# Mutating a minibinder against a sponge spectrin

The target is spectrin alpha chain-like isoform X2 from Dysidea avara, possibly just one domain of it.

Target sequence: MLEKQLHELEEYQQYADHTKEFTDWMREKIDLEWPEDLDDQQKHCAVLQSEIAVASDRKDELLKDGENLKQQYPQFADEVDEHVADIAAVWDLLIDKSTELDQELATGKEDDLFVKGTYQVSEHIDNFEADLVEEKVPTDLDQAGELFK

Starting minibinder: MSISSFFFSSRTAQIFFFLPFERKLEKRENRLIKREKKAGGKGKKRYKKKIKHVKKVIKKIKKVLALV

This is the structural model for those sequences.
Amino acid sequence: MLEKQLHELEEYQQYADHTKEFTDWMREKIDLEWPEDLDDQQKHCAVLQSEIAVASDRKDELLKDGENLKQQYPQFADEVDEHVADIAAVWDLLIDKSTELDQELATGKEDDLFVKGTYQVSEHIDNFEADLVEEKVPTDLDQAGELFK
Amino acid sequence: MSISSFFFSSRTAQIFFFLPFERKLEKRENRLIKREKKAGGKGKKRYKKKIKHVKKVIKKIKKVLALV
């Protein structure tokens, strides 16, 4: 009787430890410093997306283990539900963070493309200015004669 | 429609492009300045270079519009 209760508590505690380890890992990913360089930002987002794909399988496994544990040990059902709810909540924060960072990366790429495009516009402005200046200087007697009419 | 595709051959059409484009440049300059303030190290230097270039283009547009 006492040995059975101790075994049941140990199985619950192992689940609780595994869920805490997973939520701690997710919170660390949410708190990672965002790099300032665009290439490093691209790498950061790519790595995070890859980690989320793997973590999705781990999340599903922990949710399945939680259901099995509740069926085996109904006396821990409330505690297991609390851990499952925490996993779900932190998972949503992780997905929201990943989405936010993807949007920041996209905006940064858009800004970089805009600046690159301005070099062509700068060249066009120079050509337009040269045309304006050239038009005001007579280039032959016919043009000069028409200006004096 | 790309930046290059907005250029018409007529002088009047080019002026109508430059006026609203200057406002777009000023708005983008402000966004780059905000990002430069948040950045450090190499990122900050890269934003400063971009801001300097955008300011130069704005000055060129103002000069050309004054000639017209």

Every structure and binding outcome here is a computational prediction, and none has been measured in the lab.

## 1. L25I

The L25I mutation leaves predicted binding about the same. Leucine in the binder's first helix rests against the target's F114, and isoleucine supplies a similar hydrophobic surface. Binder I3 loses touch with target V121 at no apparent cost. The starting design remains the incumbent, the best so far.

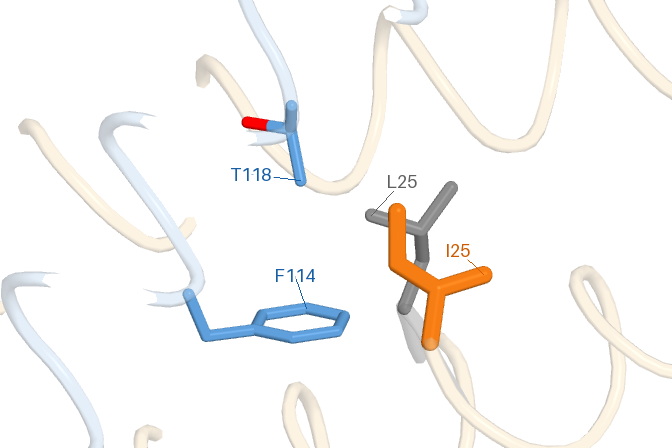
L25I beside target F114 and T118, with the old side chain in gray, the new one in orange and target residues in blue. Dashes in these pictures mark polar contacts in a single prediction; the text counts only contacts that most of the models share.

## 2. K60R

Predicted binding is far weaker with K60R, and the mutation is dropped. The lysine, in the binder's second helix, hydrogen-bonds to target S122, lies against I125 and forms a salt bridge with D126. With arginine, the binder can no longer be placed reliably. Since the positive charge is preserved, the site probably depends on lysine's shape as well.

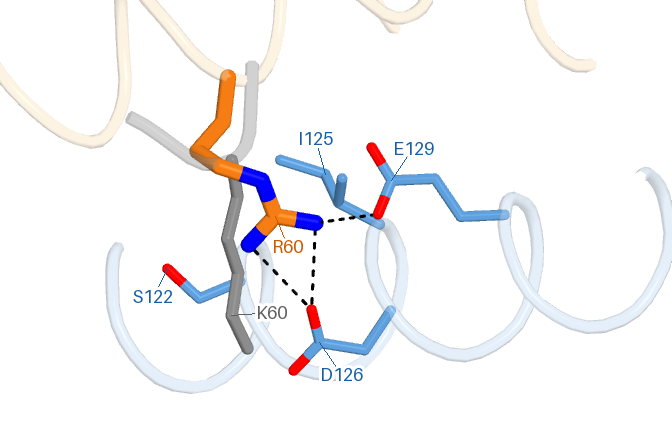
K60R with target S122, I125, D126 and E129.

## 3. K50E

K50E makes little predicted difference, so the incumbent stays. This second-helix lysine pairs with target D112 and touches V115. Glutamate keeps the V115 contact but puts two negative charges close together, while binder I3 and F7 lose contacts with target V121 and H124, respectively. Tolerance of a charge reversal suggests that the salt bridge contributes little.

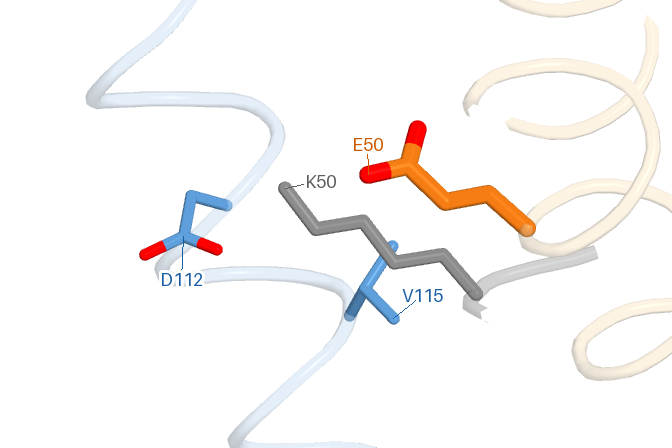
K50E next to target D112 and V115.

## 4. F7L

With F7L, predicted binding holds roughly level, and the variant is set aside. The first-helix phenylalanine lies against target V121 and H124, whereas leucine finds no consistent partner. Binder I3 also leaves target V121, and binder K60 and V64 leave target I125. The aromatic ring appears dispensable.

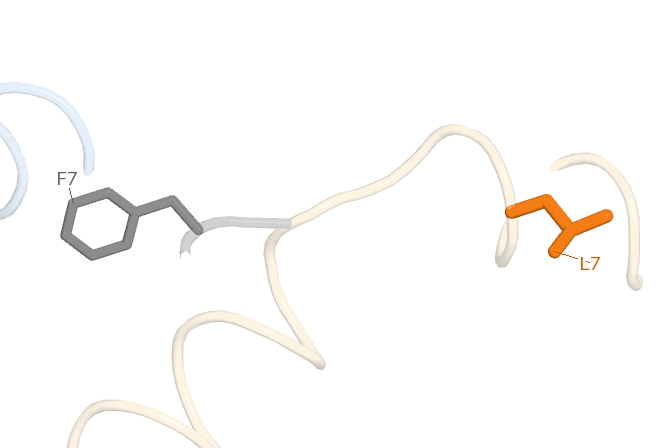
F7L, with the old binder overlaid on the new pose and no target residue near enough to draw.

## 5. H53Y

H53Y brings a large predicted loss and is discarded. Histidine in the second helix hydrogen-bonds to target T118 and nestles against Y119. The tyrosine variant has no dependable binding pose. Its longer side chain may be unable to reproduce that hydrogen bond in the space available.

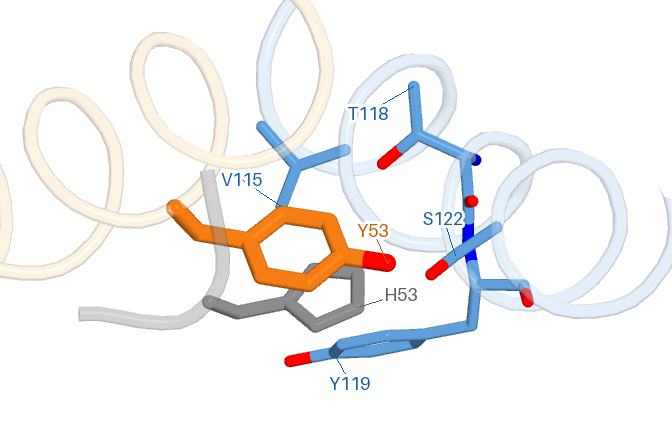
H53Y among target V115, T118, Y119 and S122.

## 6. V57N

Changing the second helix with V57N weakens predicted binding, so valine stays. It only grazes target T118, S122 and I125, yet with asparagine the placement of the binder becomes uncertain. Valine may fill a small nonpolar gap where a polar amide fits poorly.

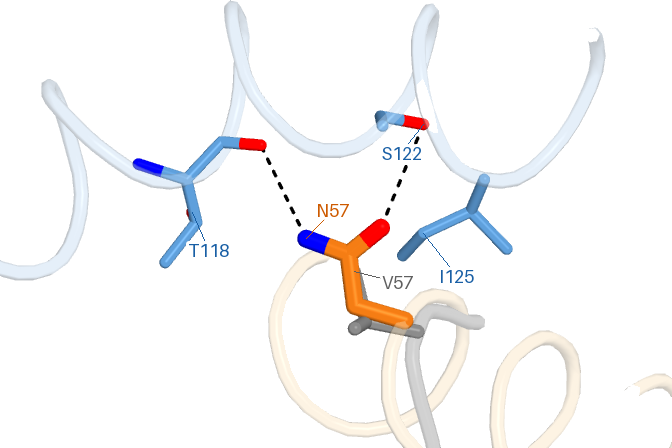
V57N facing target T118, S122 and I125.

## 7. V54A

V54A gives a predicted loss and is not kept. This second-helix valine just brushes target V115, and the alanine variant has no well-defined pose. So light a contact hardly explains the result, though valine might also help hold the binder's own helices together.

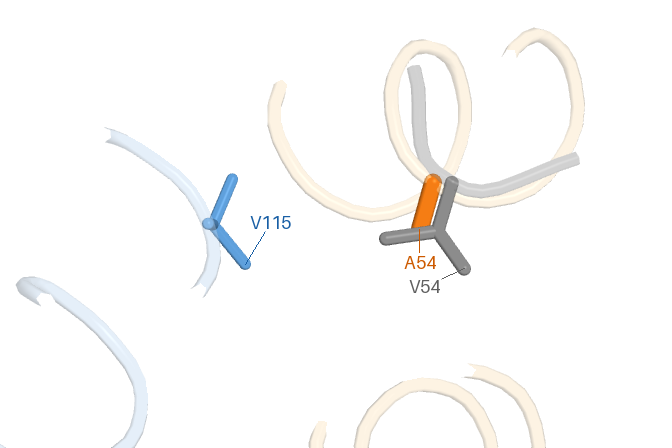
V54A near target V115.

## 8. K60W

For K60W, the predicted loss is large, and lysine is retained. Tryptophan cannot form the salt bridge to target D126, and it puts a rigid double ring where a flexible chain reached S122 and lay along I125. No trustworthy pose emerges. As with arginine, a broader side chain seems a poor match.

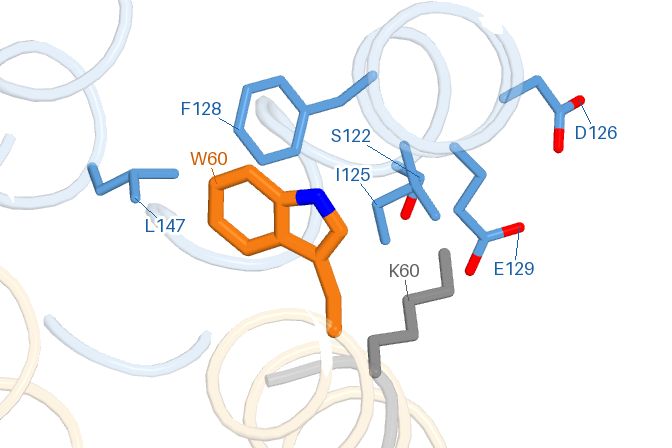
K60W surrounded by target S122, I125, D126, F128, E129 and L147.

## 9. V57A

V57A makes predicted binding much weaker, leaving the incumbent in place. Alanine trims the side chain that skimmed target T118, S122 and I125, and the modelled complex becomes unreliable. Asparagine also did poorly, so this position likely needs both bulk and nonpolar character, however faint its contacts look.

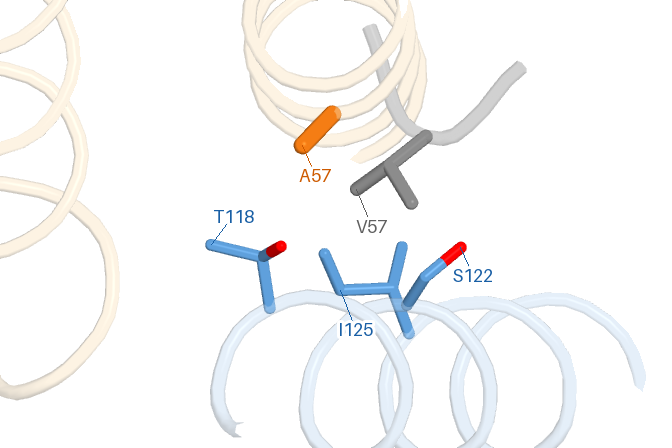
V57A opposite target T118, S122 and I125.

## 10. R31H

Predicted binding is stronger with R31H, which becomes the incumbent. In the first helix, arginine's salt bridge to target D111 gives way to a histidine hydrogen bond with the same residue. Binder F7 loses contact with target H124, and binder K60 with target I125. Binder R28 and R35 already offer D111 positive charge, so a compact hydrogen-bonding group may suit this spot better than another long cation.

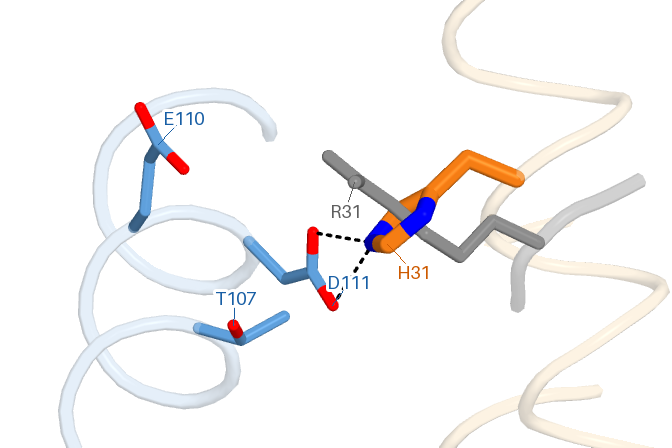
R31H with target T107, E110 and D111.

## 11. F18L

F18L produces no real change in predicted binding and is not adopted. The first-helix phenylalanine touches target H124, I125 and F128. Leucine gives up H124 but keeps the hydrophobic pair, and binder I15 now meets F128 too. A nonpolar side chain seems sufficient here, with or without a ring.

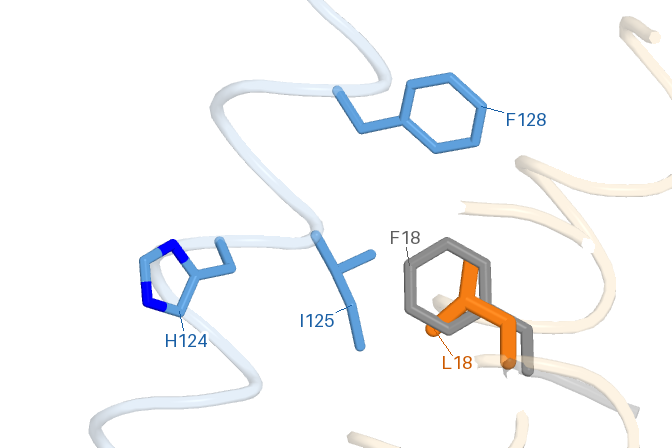
F18L against target H124, I125 and F128.

## 12. R11I

Predicted binding is essentially unchanged by R11I, and arginine stays. From the first helix, it stretches across target F128 and L132 to a salt bridge with E135. Isoleucine preserves only the hydrophobic contacts, while binder K60 regains target I125. The nonpolar part of arginine may therefore matter more than its charged tip.

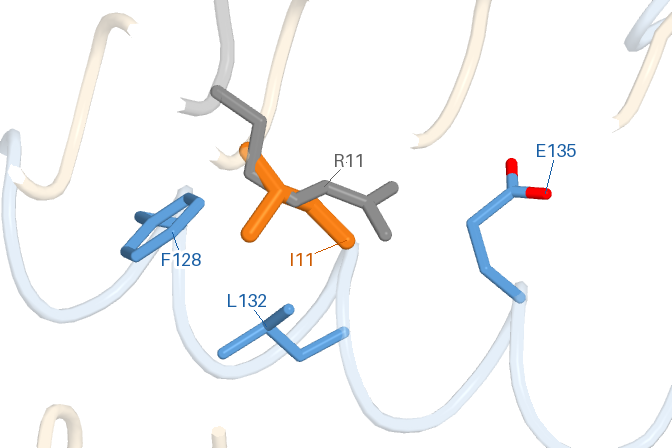
R11I alongside target F128, L132 and E135.

## 13. L67F

L67F is about neutral for predicted binding, so the incumbent stands. Near the end of the second helix, leucine touches target L132. Phenylalanine reaches both L132 and K136, and binder I15 picks up target F128. The added contact brings no evident benefit at this edge of the interface.

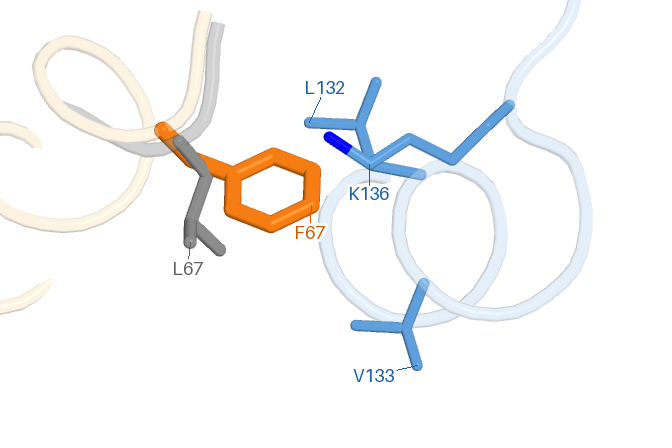
L67F near target L132, V133 and K136, with the old binder overlaid on the new pose.

## 14. H31K

H31K results in weaker predicted binding, and histidine is kept. The hydrogen bond to target D111 disappears, and lysine settles on no partner in its place. Binder R35 also loses the salt bridge it makes to target E104 in the incumbent. Histidine has now outperformed both arginine and lysine, suggesting that geometry counts for more than charge here.

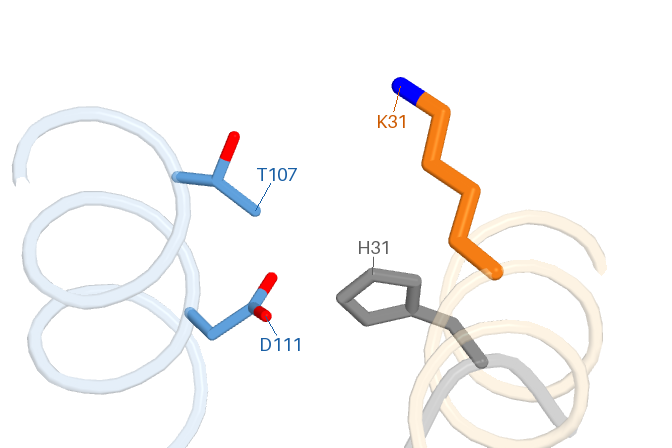
H31K beside target T107 and D111.

## 15. K60L

A large predicted loss follows K60L, which is rejected. Leucine has no polar group to replace lysine's hydrogen bond to target S122 or its salt bridge to D126, and the binder's position is left in doubt. Taken with the arginine and tryptophan variants, this points to a need for a slender chain ending in a charged amine.

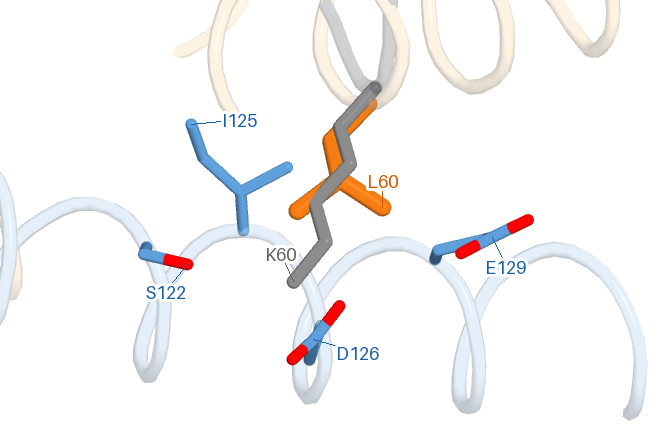
K60L with target S122, I125, D126 and E129.

## 16. R35F

With R35F, predicted binding weakens, and the incumbent is unchanged. This first-helix arginine forms salt bridges with target E104 and D111 while leaning on T107. Phenylalanine keeps only the T107 contact. Leaving those acidic residues without this partner is the likely cost.

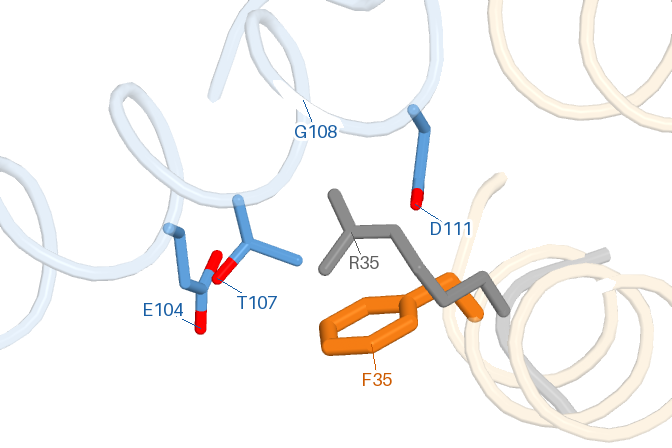
R35F among target E104, T107, G108 and D111.

## 17. A39K

A39K yields a predicted gain and joins H31 in the new incumbent. Alanine, in the loop between the binder's helices, makes no lasting contact, while lysine reaches target E104 for a salt bridge. Binder R46 also gains a hydrogen bond to the backbone of target E36, and binder Y47 comes against target D111, though binder L67 slips off target L132. The new charge pair plausibly helps secure the loop end of the binder.

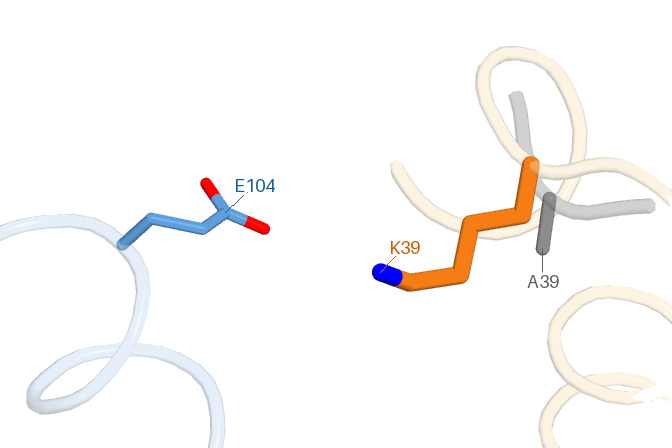
A39K and target E104.

## 18. F7R

F7R leaves predicted binding much as it was and is not carried forward. In the incumbent, this phenylalanine no longer engages the target consistently. Arginine reaches target E135 and forms a salt bridge, perhaps too exposed to water to add much. Like the leucine variant, it suggests that position 7 has little influence.

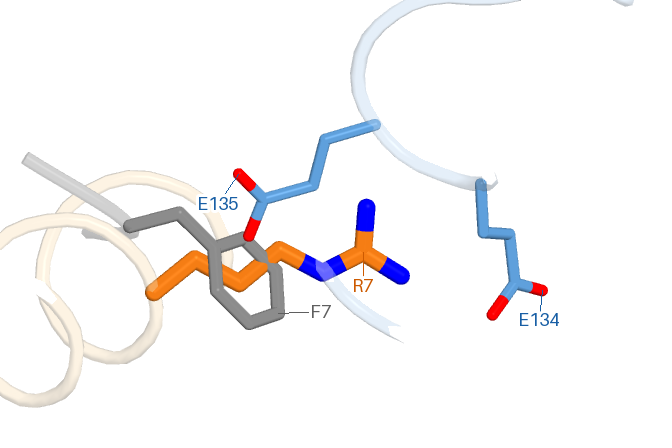
F7R near target E134 and E135.

## 19. K50Y

K50Y strengthens predicted binding and becomes the incumbent. Lysine offered a salt bridge to target D112 and a contact with V115. Tyrosine spreads against D111, D112 and V115 while hydrogen-bonding to D112. Since glutamate was tolerated earlier, charge seems secondary here, and the gain probably comes from a broad ring that covers more surface and still supplies a polar partner.

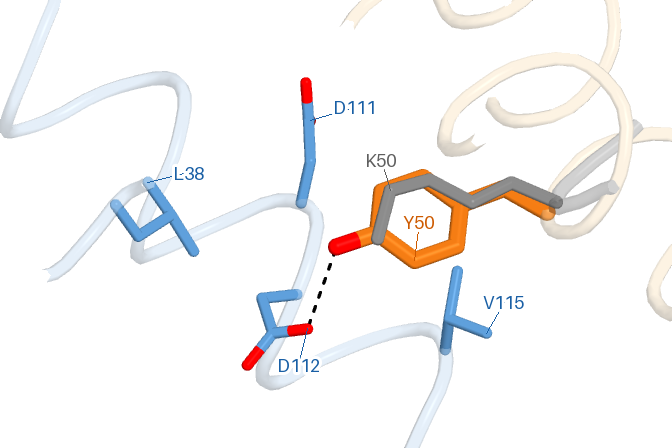
K50Y with target L38, D111, D112 and V115.

## What this target wants

The best design combines R31H, A39K and K50Y. Its modelled interface is confident, and its predicted binding is far stronger than that of the starting design.

Final sequence: MSISSFFFSSRTAQIFFFLPFERKLEKRENHLIKREKKKGGKGKKRYKKYIKHVKKVIKKIKKVLALV

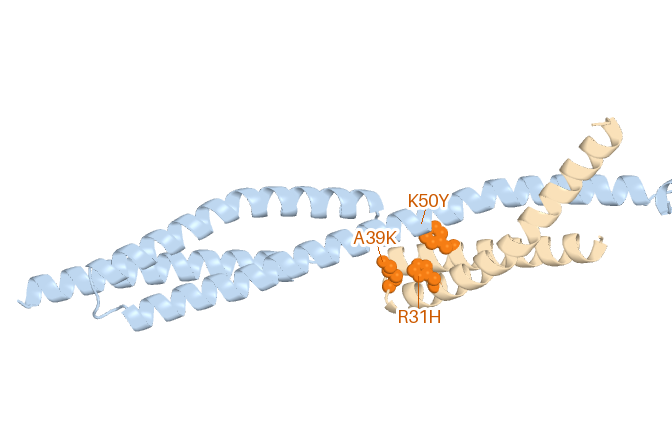
The final complex, with the target in pale blue, the binder in pale orange and the side chains changed from the start as orange spheres.

The predictions favor preserving the middle of the binder's second helix. Position 60 wants lysine for target S122 and D126, and position 53 prefers histidine to tyrosine for target T118 and Y119. Binder V54 and V57 are best left as valines despite their light contacts.

Around the target's acidic E104, D111 and D112, the predictions favor a mix of charges and polar rings. Binder R35 and K39 provide salt bridges, H31 a compact hydrogen-bonding group, and Y50 a wide surface with a hydroxyl tip.

The target's hydrophobic stretch, including F114, I125, F128 and L132, is more forgiving. Binder positions 11, 18, 25 and 67 each accept another nonpolar side chain without a predicted gain, and position 7 tolerates very different residues.

The changes to avoid, on these predictions, are replacing binder K60, enlarging H53, shrinking either valine, making position 57 polar, removing the charge of R35, or exchanging H31 for a long basic residue.